Fitting a nanobody to a hydrophobic site on a polyketide cyclase

A protein surface rich in leucine, isoleucine and valine offers plenty of carbon to bury but few side chains that can hold a partner in place with hydrogen bonds. This was the problem posed by a polyketide cyclase from Desulfobacterales, where the site combined a largely hydrophobic helical stretch with neighbouring loops, strands and a few arginines. All statements about binding here were inferred from computed structures, and neither the structures nor the outcomes were measured.

The target sequence, possibly one domain of the protein, was: MIIKAVVQINAPRQRVWDVFADIQNWKAWNPVCRECRFEAGNALVKGACISFELNPLILPLRIAPKVTHCKPGEKVVWEGFRLGIHAVHEFYFAEKNGGVELTSIENFSGPLLIVARMIGVPSRLHALTTQLLEAIRQAAESSGAEAHPS

The starting nanobody was: QVQLVESGGGLVQAGGSLRLSCAASGADFSRFLFTWFRQAPGKEREFVAAVGPDPGSTTYLPSVKGRFTISRDNAKNTVYLQMSSLKPEDTAVYYCGGLDPALFLSPGGRVYWGQGTQVTVSS

Computed backbone of the complex, before any changes:
Amino acid sequence: MIIKAVVQINAPRQRVWDVFADIQNWKAWNPVCRECRFEAGNALVKGACISFELNPLILPLRIAPKVTHCKPGEKVVWEGFRLGIHAVHEFYFAEKNGGVELTSIENFSGPLLIVARMIGVPSRLHALTTQLLEAIRQAAESSGAEAHPS
Amino acid sequence: QVQLVESGGGLVQAGGSLRLSCAASGADFSRFLFTWFRQAPGKEREFVAAVGPDPGSTTYLPSVKGRFTISRDNAKNTVYLQMSSLKPEDTAVYYCGGLDPALFLSPGGRVYWGQGTQVTVSS
Repeated sequence: MIIKAVVQINAPRQRVWDVFADIQNWKAWNPVCRECRFEAGNALVKGACISFELNPLILPLRIAPKVTHCKPGEKVVWEGFRLGIHAVHEFYFAEKNGGVELTSIENFSGPLLIVARMIGVPSRLHALTTQLLEAIRQAAESSGAEAHPS
Repeated sequence: QVQLVESGGGLVQAGGSLRLSCAASGADFSRFLFTWFRQAPGKEREFVAAVGPDPGSTTYLPSVKGRFTISRDNAKNTVYLQMSSLKPEDTAVYYCGGLDPALFLSPGGRVYWGQGTQVTVSS
């Protein structure tokens, strides 16, 4: 099952990448991130392991993907497997219209995917990804000044 | 504390019928989703059927739709798989599974599995 989301960001590609790649700073600007950090290393590179604790409402989600591909400023892919579901999440940073078109592609598979669909898991993860893309847009398009605590 | 125990497996000729049972104990199952999976020798576990907490919320593997019926009896905390028109390719160990949809991806979430019951369909 494949889910796609796209956002246009009116900021330089390097700025968008720097906001995205700084995982340990995500909680400062990303309303869906309760705790986001590297489990090993300190940079978004192939082989990095990331821990995301997401709390969009009242039910926390914890995902610990591994980066399987990274081309800085252009593309990153991470993958995770939990509870019978394999997720491949791709991000593409394309220069377009004087800014960046950020594309998110999620590919879900595995034996429990049918069950997860019955309980709305892919739809909830897609909603969180849509919120993430909008949060990245807002953070990248700001002048970099800290406006208020979140 | 959550336990799922399957029963009702056995040897049956092609075209025959079996009813599998899964007795659940150790928690409040009113919100649970229950599922049947099967595993043939040398193959990975395959989804067969699921039933949600809401009555009539069911999903089936396409190859068993129309032949198999999943149901639940909340008073007995028991899940059933009625299998009919059985084929040799239905030969497998059948596993009952259960989960709380509200907790599925939370840190404490998990899928509970039974030990399995063997179904063998002879030609």

Residues were numbered sequentially along each chain, not by an antibody convention. In the starting model, the binder's Leu33, Phe37, Phe47 and Thr59 lay against the target between Pro111 and Met118. CDR3 contributed Pro101 and the run from Phe104 to Pro107, reaching from the target's Ile119 across to Pro60, Arg62 and Arg82. Each design was made from, and compared with, the best one so far, termed the baseline.

With L99F in CDR3, the target was predicted to find the nanobody a much looser partner. The binder's Leu99 had only grazed the target's Val115 and Ile119, and with phenylalanine no reliable complex could be modelled. Such light contact evidently did not mean there was room for a ring.

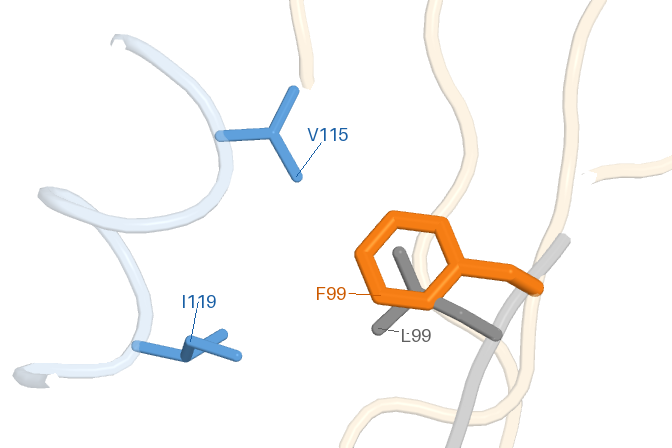
L99F beside target Val115 and Ile119, with the old side chain in gray, the new one in orange and target residues in blue. Each close-up shows one of several predicted models, with close polar atoms joined by dashes; some don't hold up in repeat predictions, and the text doesn't count them.

The predicted effect of T35V in CDR1 was detrimental. Threonine and valine both just brushed the target's Val115, so the contacts did not explain the result. Replacing the hydroxyl with a methyl group may have disturbed the nanobody itself.

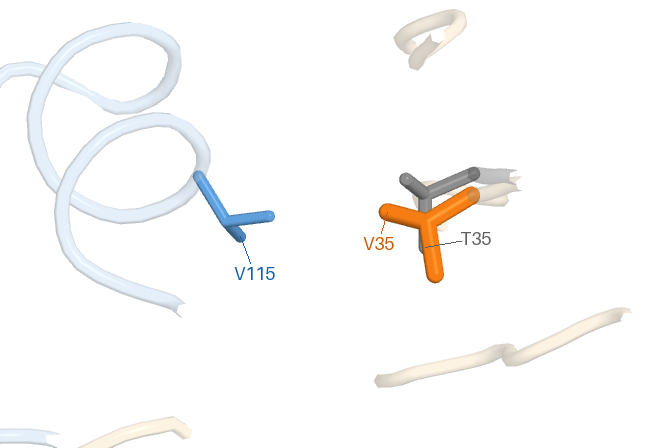
T35V beside target Val115.

For L33Q, P101F and L105F together, the computed change in binding was a large decrease. The binder's Leu33 had rested on the target's Val115 and Met118, Pro101 on Ile119, and Leu105 on Leu61 and Val121. The variant, which made one hydrophobic contact polar and enlarged the other two, had no dependable bound arrangement. The cost could not be divided among the mutations.

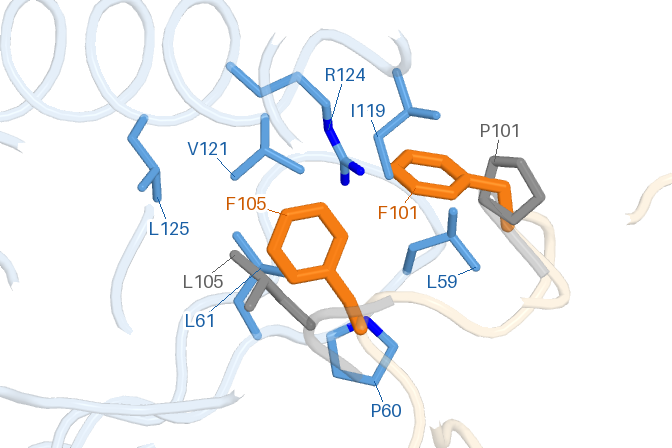
L105F and P101F laid onto the earlier pose, near target Leu59, Pro60, Leu61, Ile119, Val121, Arg124 and Leu125.

The F104I variant was predicted to be a severely impaired binder. Phe104 in CDR3 had nestled among the target's Leu83, Ile85, Ile119 and Val121, whereas isoleucine gave no convincing complex. A shorter, branched side chain probably could not span this cluster as the flat ring did.

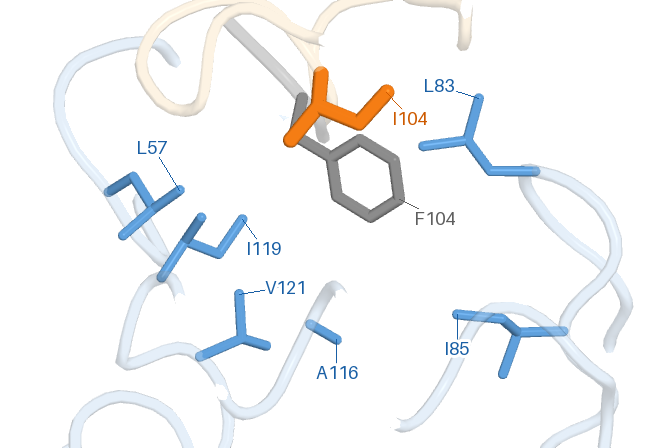
F104I among target Leu57, Leu83, Ile85, Ala116, Ile119 and Val121.

L105F on its own brought a large loss in predicted affinity. The binder's Leu105 had lain against the target's Leu61 and Val121 while its backbone hydrogen-bonded to Arg82, and with phenylalanine the binder could not be placed reliably. The ring may have been hard to accommodate without shifting the loop. This mutation alone could have accounted for the earlier triple mutant's decline, although that did not clear its two companions.

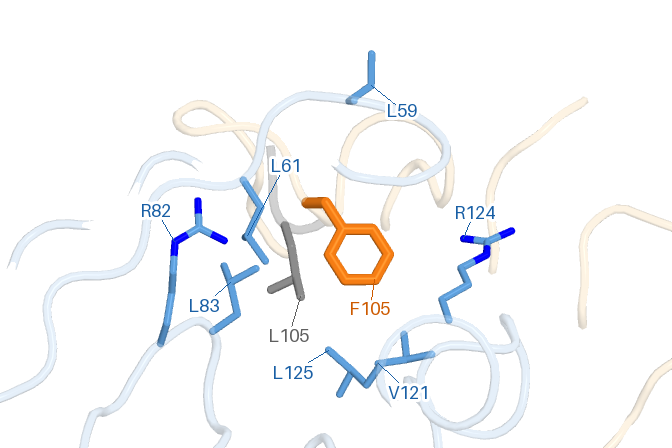
L105F near target Leu59, Leu61, Arg82, Leu83, Val121, Arg124 and Leu125.

With G56S, P107D and G108D introduced, the predicted affinity rose, and this design became the baseline. The binder's Pro107 had simply leaned on the target's Pro60 and Arg62. Asp107 instead formed a backbone-to-backbone hydrogen bond with Pro60, lay against Leu61 and hydrogen-bonded to the backbone of Arg62. Nearby in CDR3, the Phe104 backbone gained a bond to the target's Arg82, Leu105 reached Arg124 and Ser106 met Leu59.

Proline lacks a backbone NH, so replacing it plausibly let the loop pair with the target's main chain. Positions 56 and 108 of the binder made no lasting target contact before or after, but the three mutations came together and none could be credited alone.

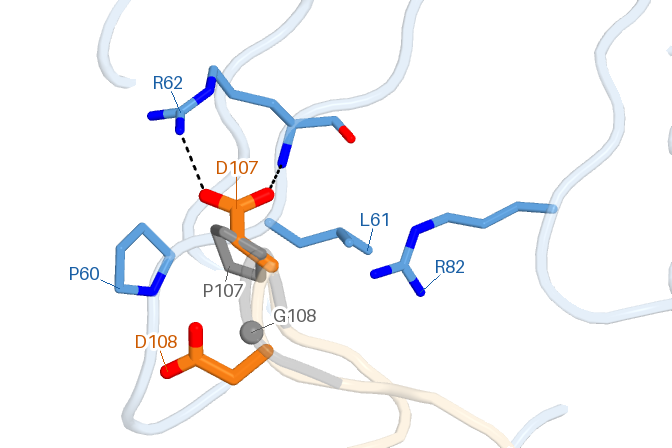
P107D and G108D near target Pro60, Leu61, Arg62 and Arg82.

Adding G52P in CDR2 was predicted to give the target a tighter partner, and it too was carried into the baseline. Gly52 had scarcely reached the target's Met118, whereas proline settled against it. The binder's Thr59 also met Met118 as Leu33 left it, while Leu105 gained the target's Pro56 and Trp113 gained Leu112. The proline ring probably filled space beside the methionine and may also have stiffened CDR2.

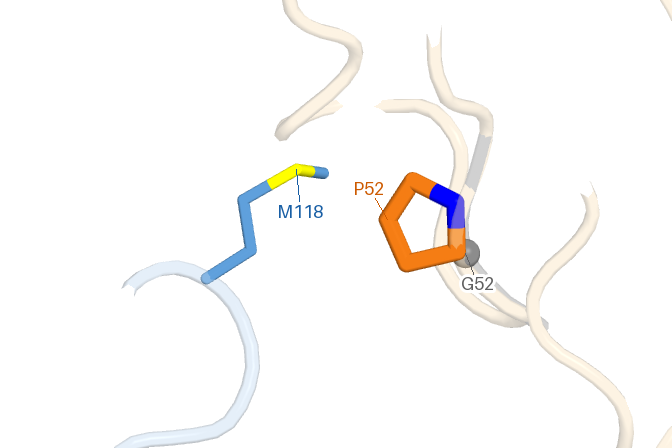
G52P beside target Met118.

The effect of D107Y on modelled binding was strongly detrimental. Tyrosine lay against the target's Arg62 but lost both of the aspartate's hydrogen bonds and its contact with Leu61. The binder's Leu105 also came away from the target's Pro56 and Arg124. Since tyrosine has a backbone NH, removing proline was evidently not enough, and a compact polar side chain seemed to suit this edge better.

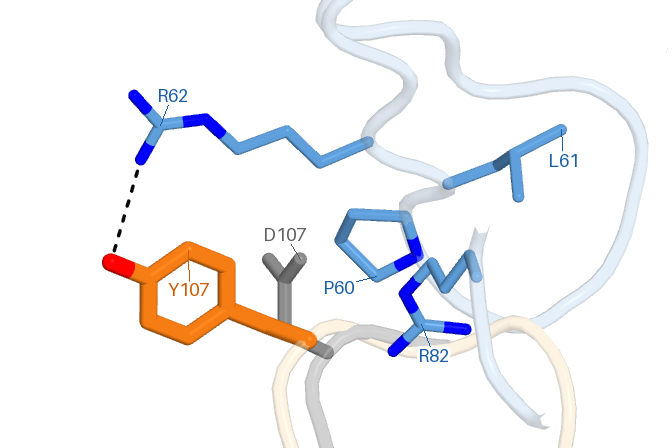
D107Y near target Pro60, Leu61, Arg62 and Arg82.

P101L produced a large decrease in predicted binding. The binder's Pro101 had sat against the target's Ile119, and leucine left no trustworthy model of the complex. Leucine would ordinarily suit such a neighbour, which suggested that proline's compact shape or its restraint of the CDR3 backbone mattered.

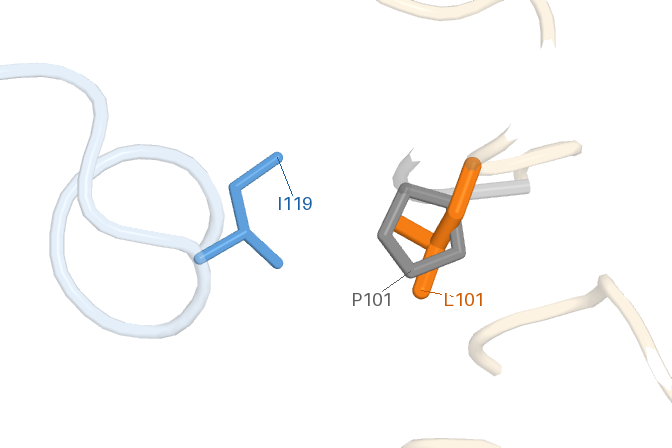
P101L beside target Ile119.

The computed verdict on L33I was a much poorer binder. Isoleucine kept the contact with the target's Val115 and added Ile119, and the binder's Phe104 picked up Ala116. However, the binder's Phe47 lost Val115, and the Phe104 backbone lost its bond to Arg82. Moving the branch point closer to the backbone may have shifted how the whole nanobody sat.

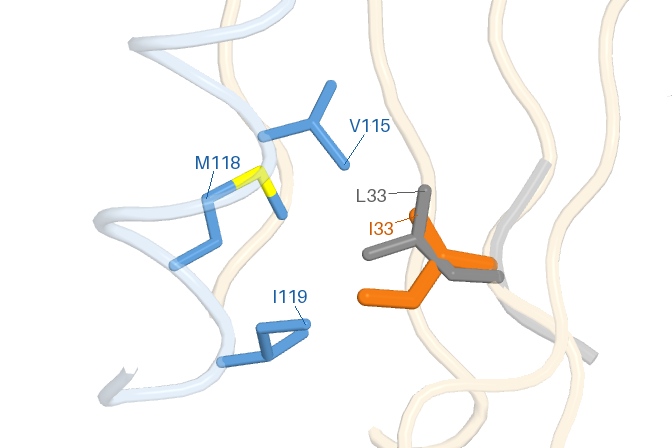
L33I near target Val115, Met118 and Ile119.

Against the baseline, F104D showed a large loss in computed affinity. The binder's Phe104 had covered the target's Leu83, Ile119 and Val121 and bonded to Arg82 through its backbone, but aspartate yielded no credible complex. A carboxylate is costly to bury among such residues. Together with F104I, this pointed to a need for both hydrophobicity and the ring's size or shape.

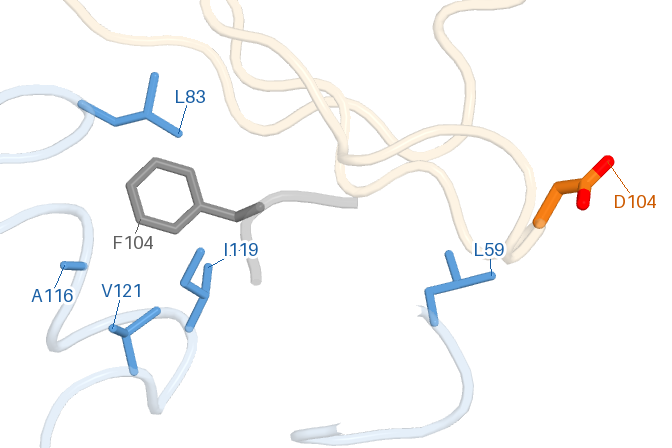
F104D laid onto the earlier pose, among target Leu59, Leu83, Ala116, Ile119 and Val121.

When G109N was introduced, the predicted affinity fell sharply. The binder's Gly109 had skimmed the target's Arg82 and Leu83. Asparagine made fuller contact with Leu83, and the binder's Phe104 gained Ala116, so the contacts did not account for the fall. CDR3 may have relied on glycine's backbone freedom here.

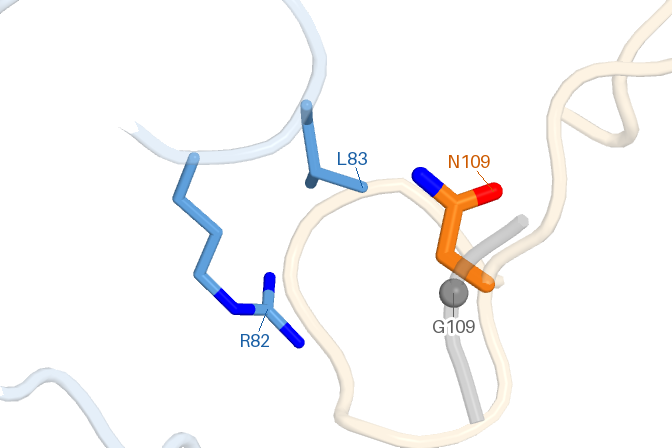
G109N beside target Arg82 and Leu83.

A nanobody carrying A50K, T59I and S106W was predicted to be a far looser partner. Its Ala50 and Thr59 had both adjoined the target's Met118, while Ser106 touched Leu59 and bonded to Arg82 through its backbone. The variant could not be positioned with any certainty. Crowding or a buried lysine charge were plausible causes, but no mutation was isolated.

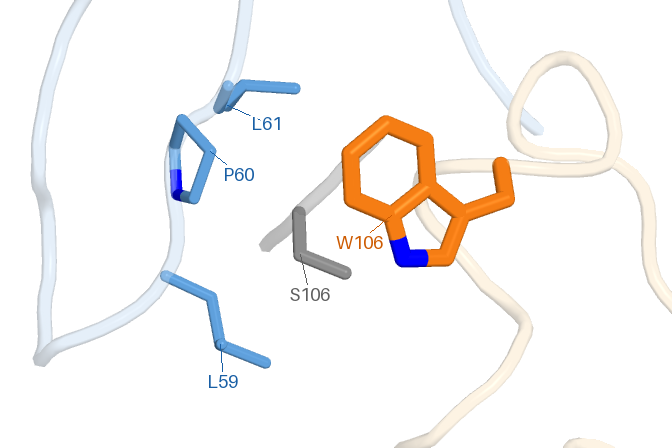
S106W laid onto the earlier pose, near target Leu59, Pro60 and Leu61.

The predicted effect of P52M was about neutral, so proline stayed in the baseline. Methionine kept the contact with the target's Met118 and extended to Ile119, while the binder's Phe104 gained Ala116. Since a flexible side chain served about as well, the benefit over glycine probably owed more to hydrophobic contact than to rigidity.

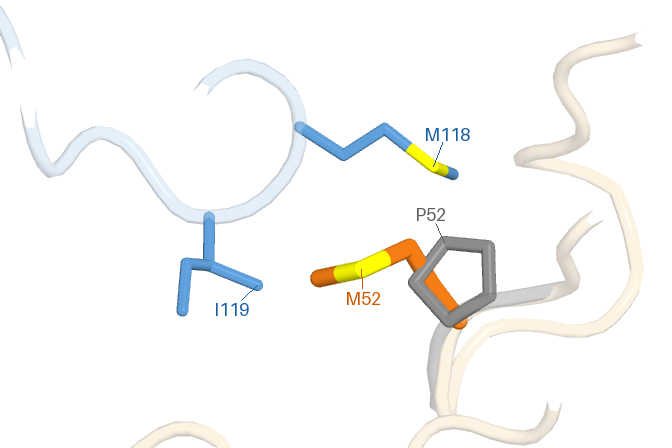
P52M beside target Met118 and Ile119.

For S106A, the modelled change was a large decrease in binding. Alanine only grazed the target's Pro60, giving up serine's contact with Leu59 and its backbone bond to Arg82. The binder's Phe104 also lost its bond to Arg82, and Leu105 traded the target's Pro56 and Arg124 for Leu61. That losing a hydroxyl undid backbone bonds suggested that serine helped to hold the loop in shape.

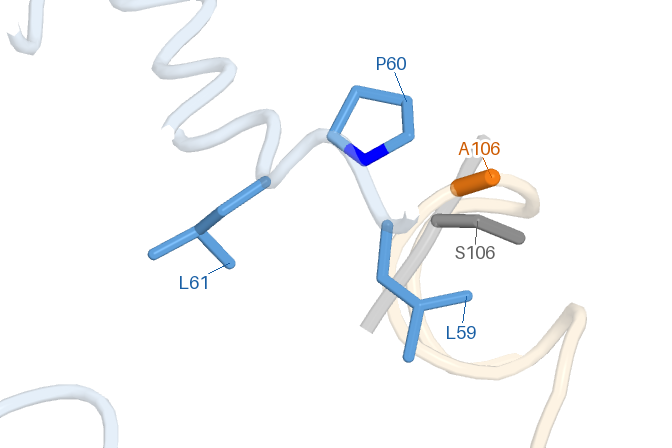
S106A near target Leu59, Pro60 and Leu61.

The P101E variant emerged from the prediction as an impaired binder. Glutamate still lay against the target's Ile119, and the binder's Leu33 regained Met118. Further along CDR3, however, Phe104 lost its bond to the target's Arg82, and Leu105 exchanged Pro56 and Val121 for Leu61. The penalty was milder than with leucine, which argued for loop geometry, more than hydrophobicity, as proline's contribution.

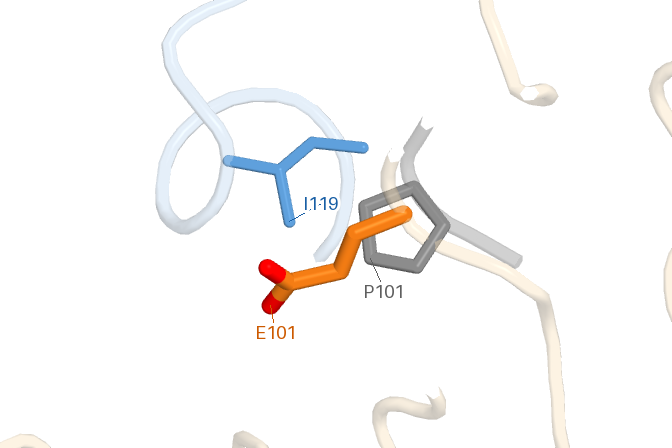
P101E beside target Ile119.

A102L, L105F and D107E together gave a large loss in expected affinity. Position 102 of the binder remained without stable target contact, and Glu107 kept the aspartate's hydrogen bonds but not its contact with Leu61. Phe105 left the target's Val121, retained Pro56 and Arg124, and added Leu61, Leu125 and Leu128. The binder's Leu33 regained Met118, but Phe104 lost its bond to Arg82 and Val111 lost Leu112. The ring may again have displaced the loop despite its wider reach, although the other mutations could have contributed.

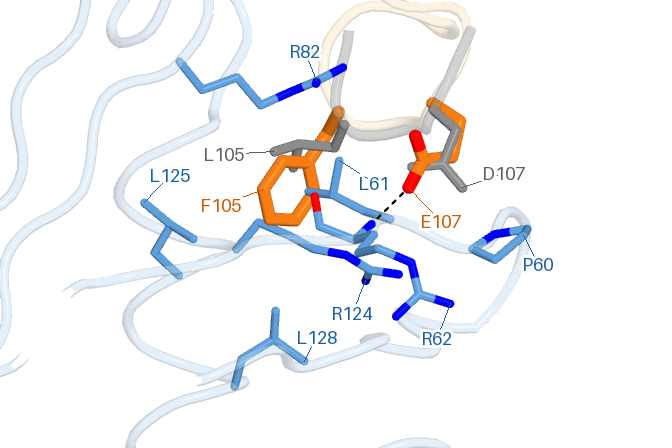
L105F and D107E near target Pro60, Leu61, Arg62, Arg82, Arg124, Leu125 and Leu128.

The best design overall carried G52P, G56S, P107D and G108D. It was predicted to bind far better than the starting nanobody, although confidence in its modelled interface was only moderate.

Its sequence was: QVQLVESGGGLVQAGGSLRLSCAASGADFSRFLFTWFRQAPGKEREFVAAVPPDPSSTTYLPSVKGRFTISRDNAKNTVYLQMSSLKPEDTAVYYCGGLDPALFLSDDGRVYWGQGTQVTVSS

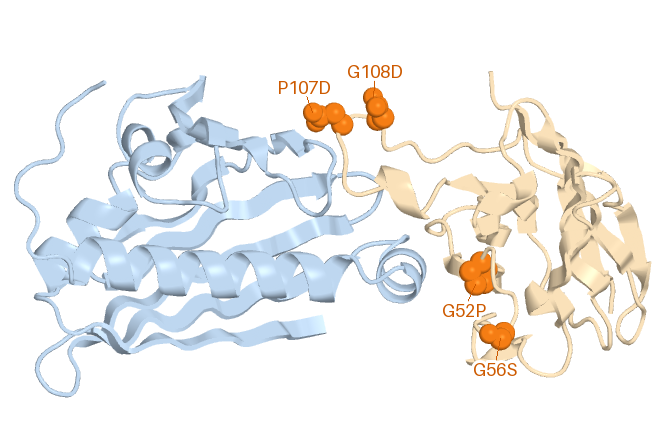
The whole final complex, with the target in pale blue, the binder in pale orange and side chains that differ from the start as orange spheres.

The predictions favored a binder that covered the target's hydrophobic surface closely and fastened CDR3 with backbone hydrogen bonds. The binder's Leu33, Phe37, Phe47 and Trp113 covered the target between Pro111 and Val115, while Ala50, Thr59 and a hydrophobic residue at 52, either proline or methionine, surrounded Met118. In CDR3, the preference was for proline at 101 against the target's Ile119, phenylalanine at 104 among Leu83, Ile119 and Val121, and leucine at 105 between Pro56, Val121 and Arg124. At the edge, the models favored small polar residues, with the binder's Ser106 joining Phe104 in backbone bonds to Arg82, and Asp107 bonding to the main chain of Pro60 and Arg62.

The predictions disfavored aromatic rings at binder positions 99, 105 and 107, a smaller or charged residue at 104, and the tested replacements of Pro101 and Gly109. Even the conservative changes at Leu33, Thr35 and Ser106 were costly. Extra hydrophobic contact was no guarantee of better predicted binding, particularly when it came at the expense of the hydrogen bonds between CDR3 and the target's Arg82.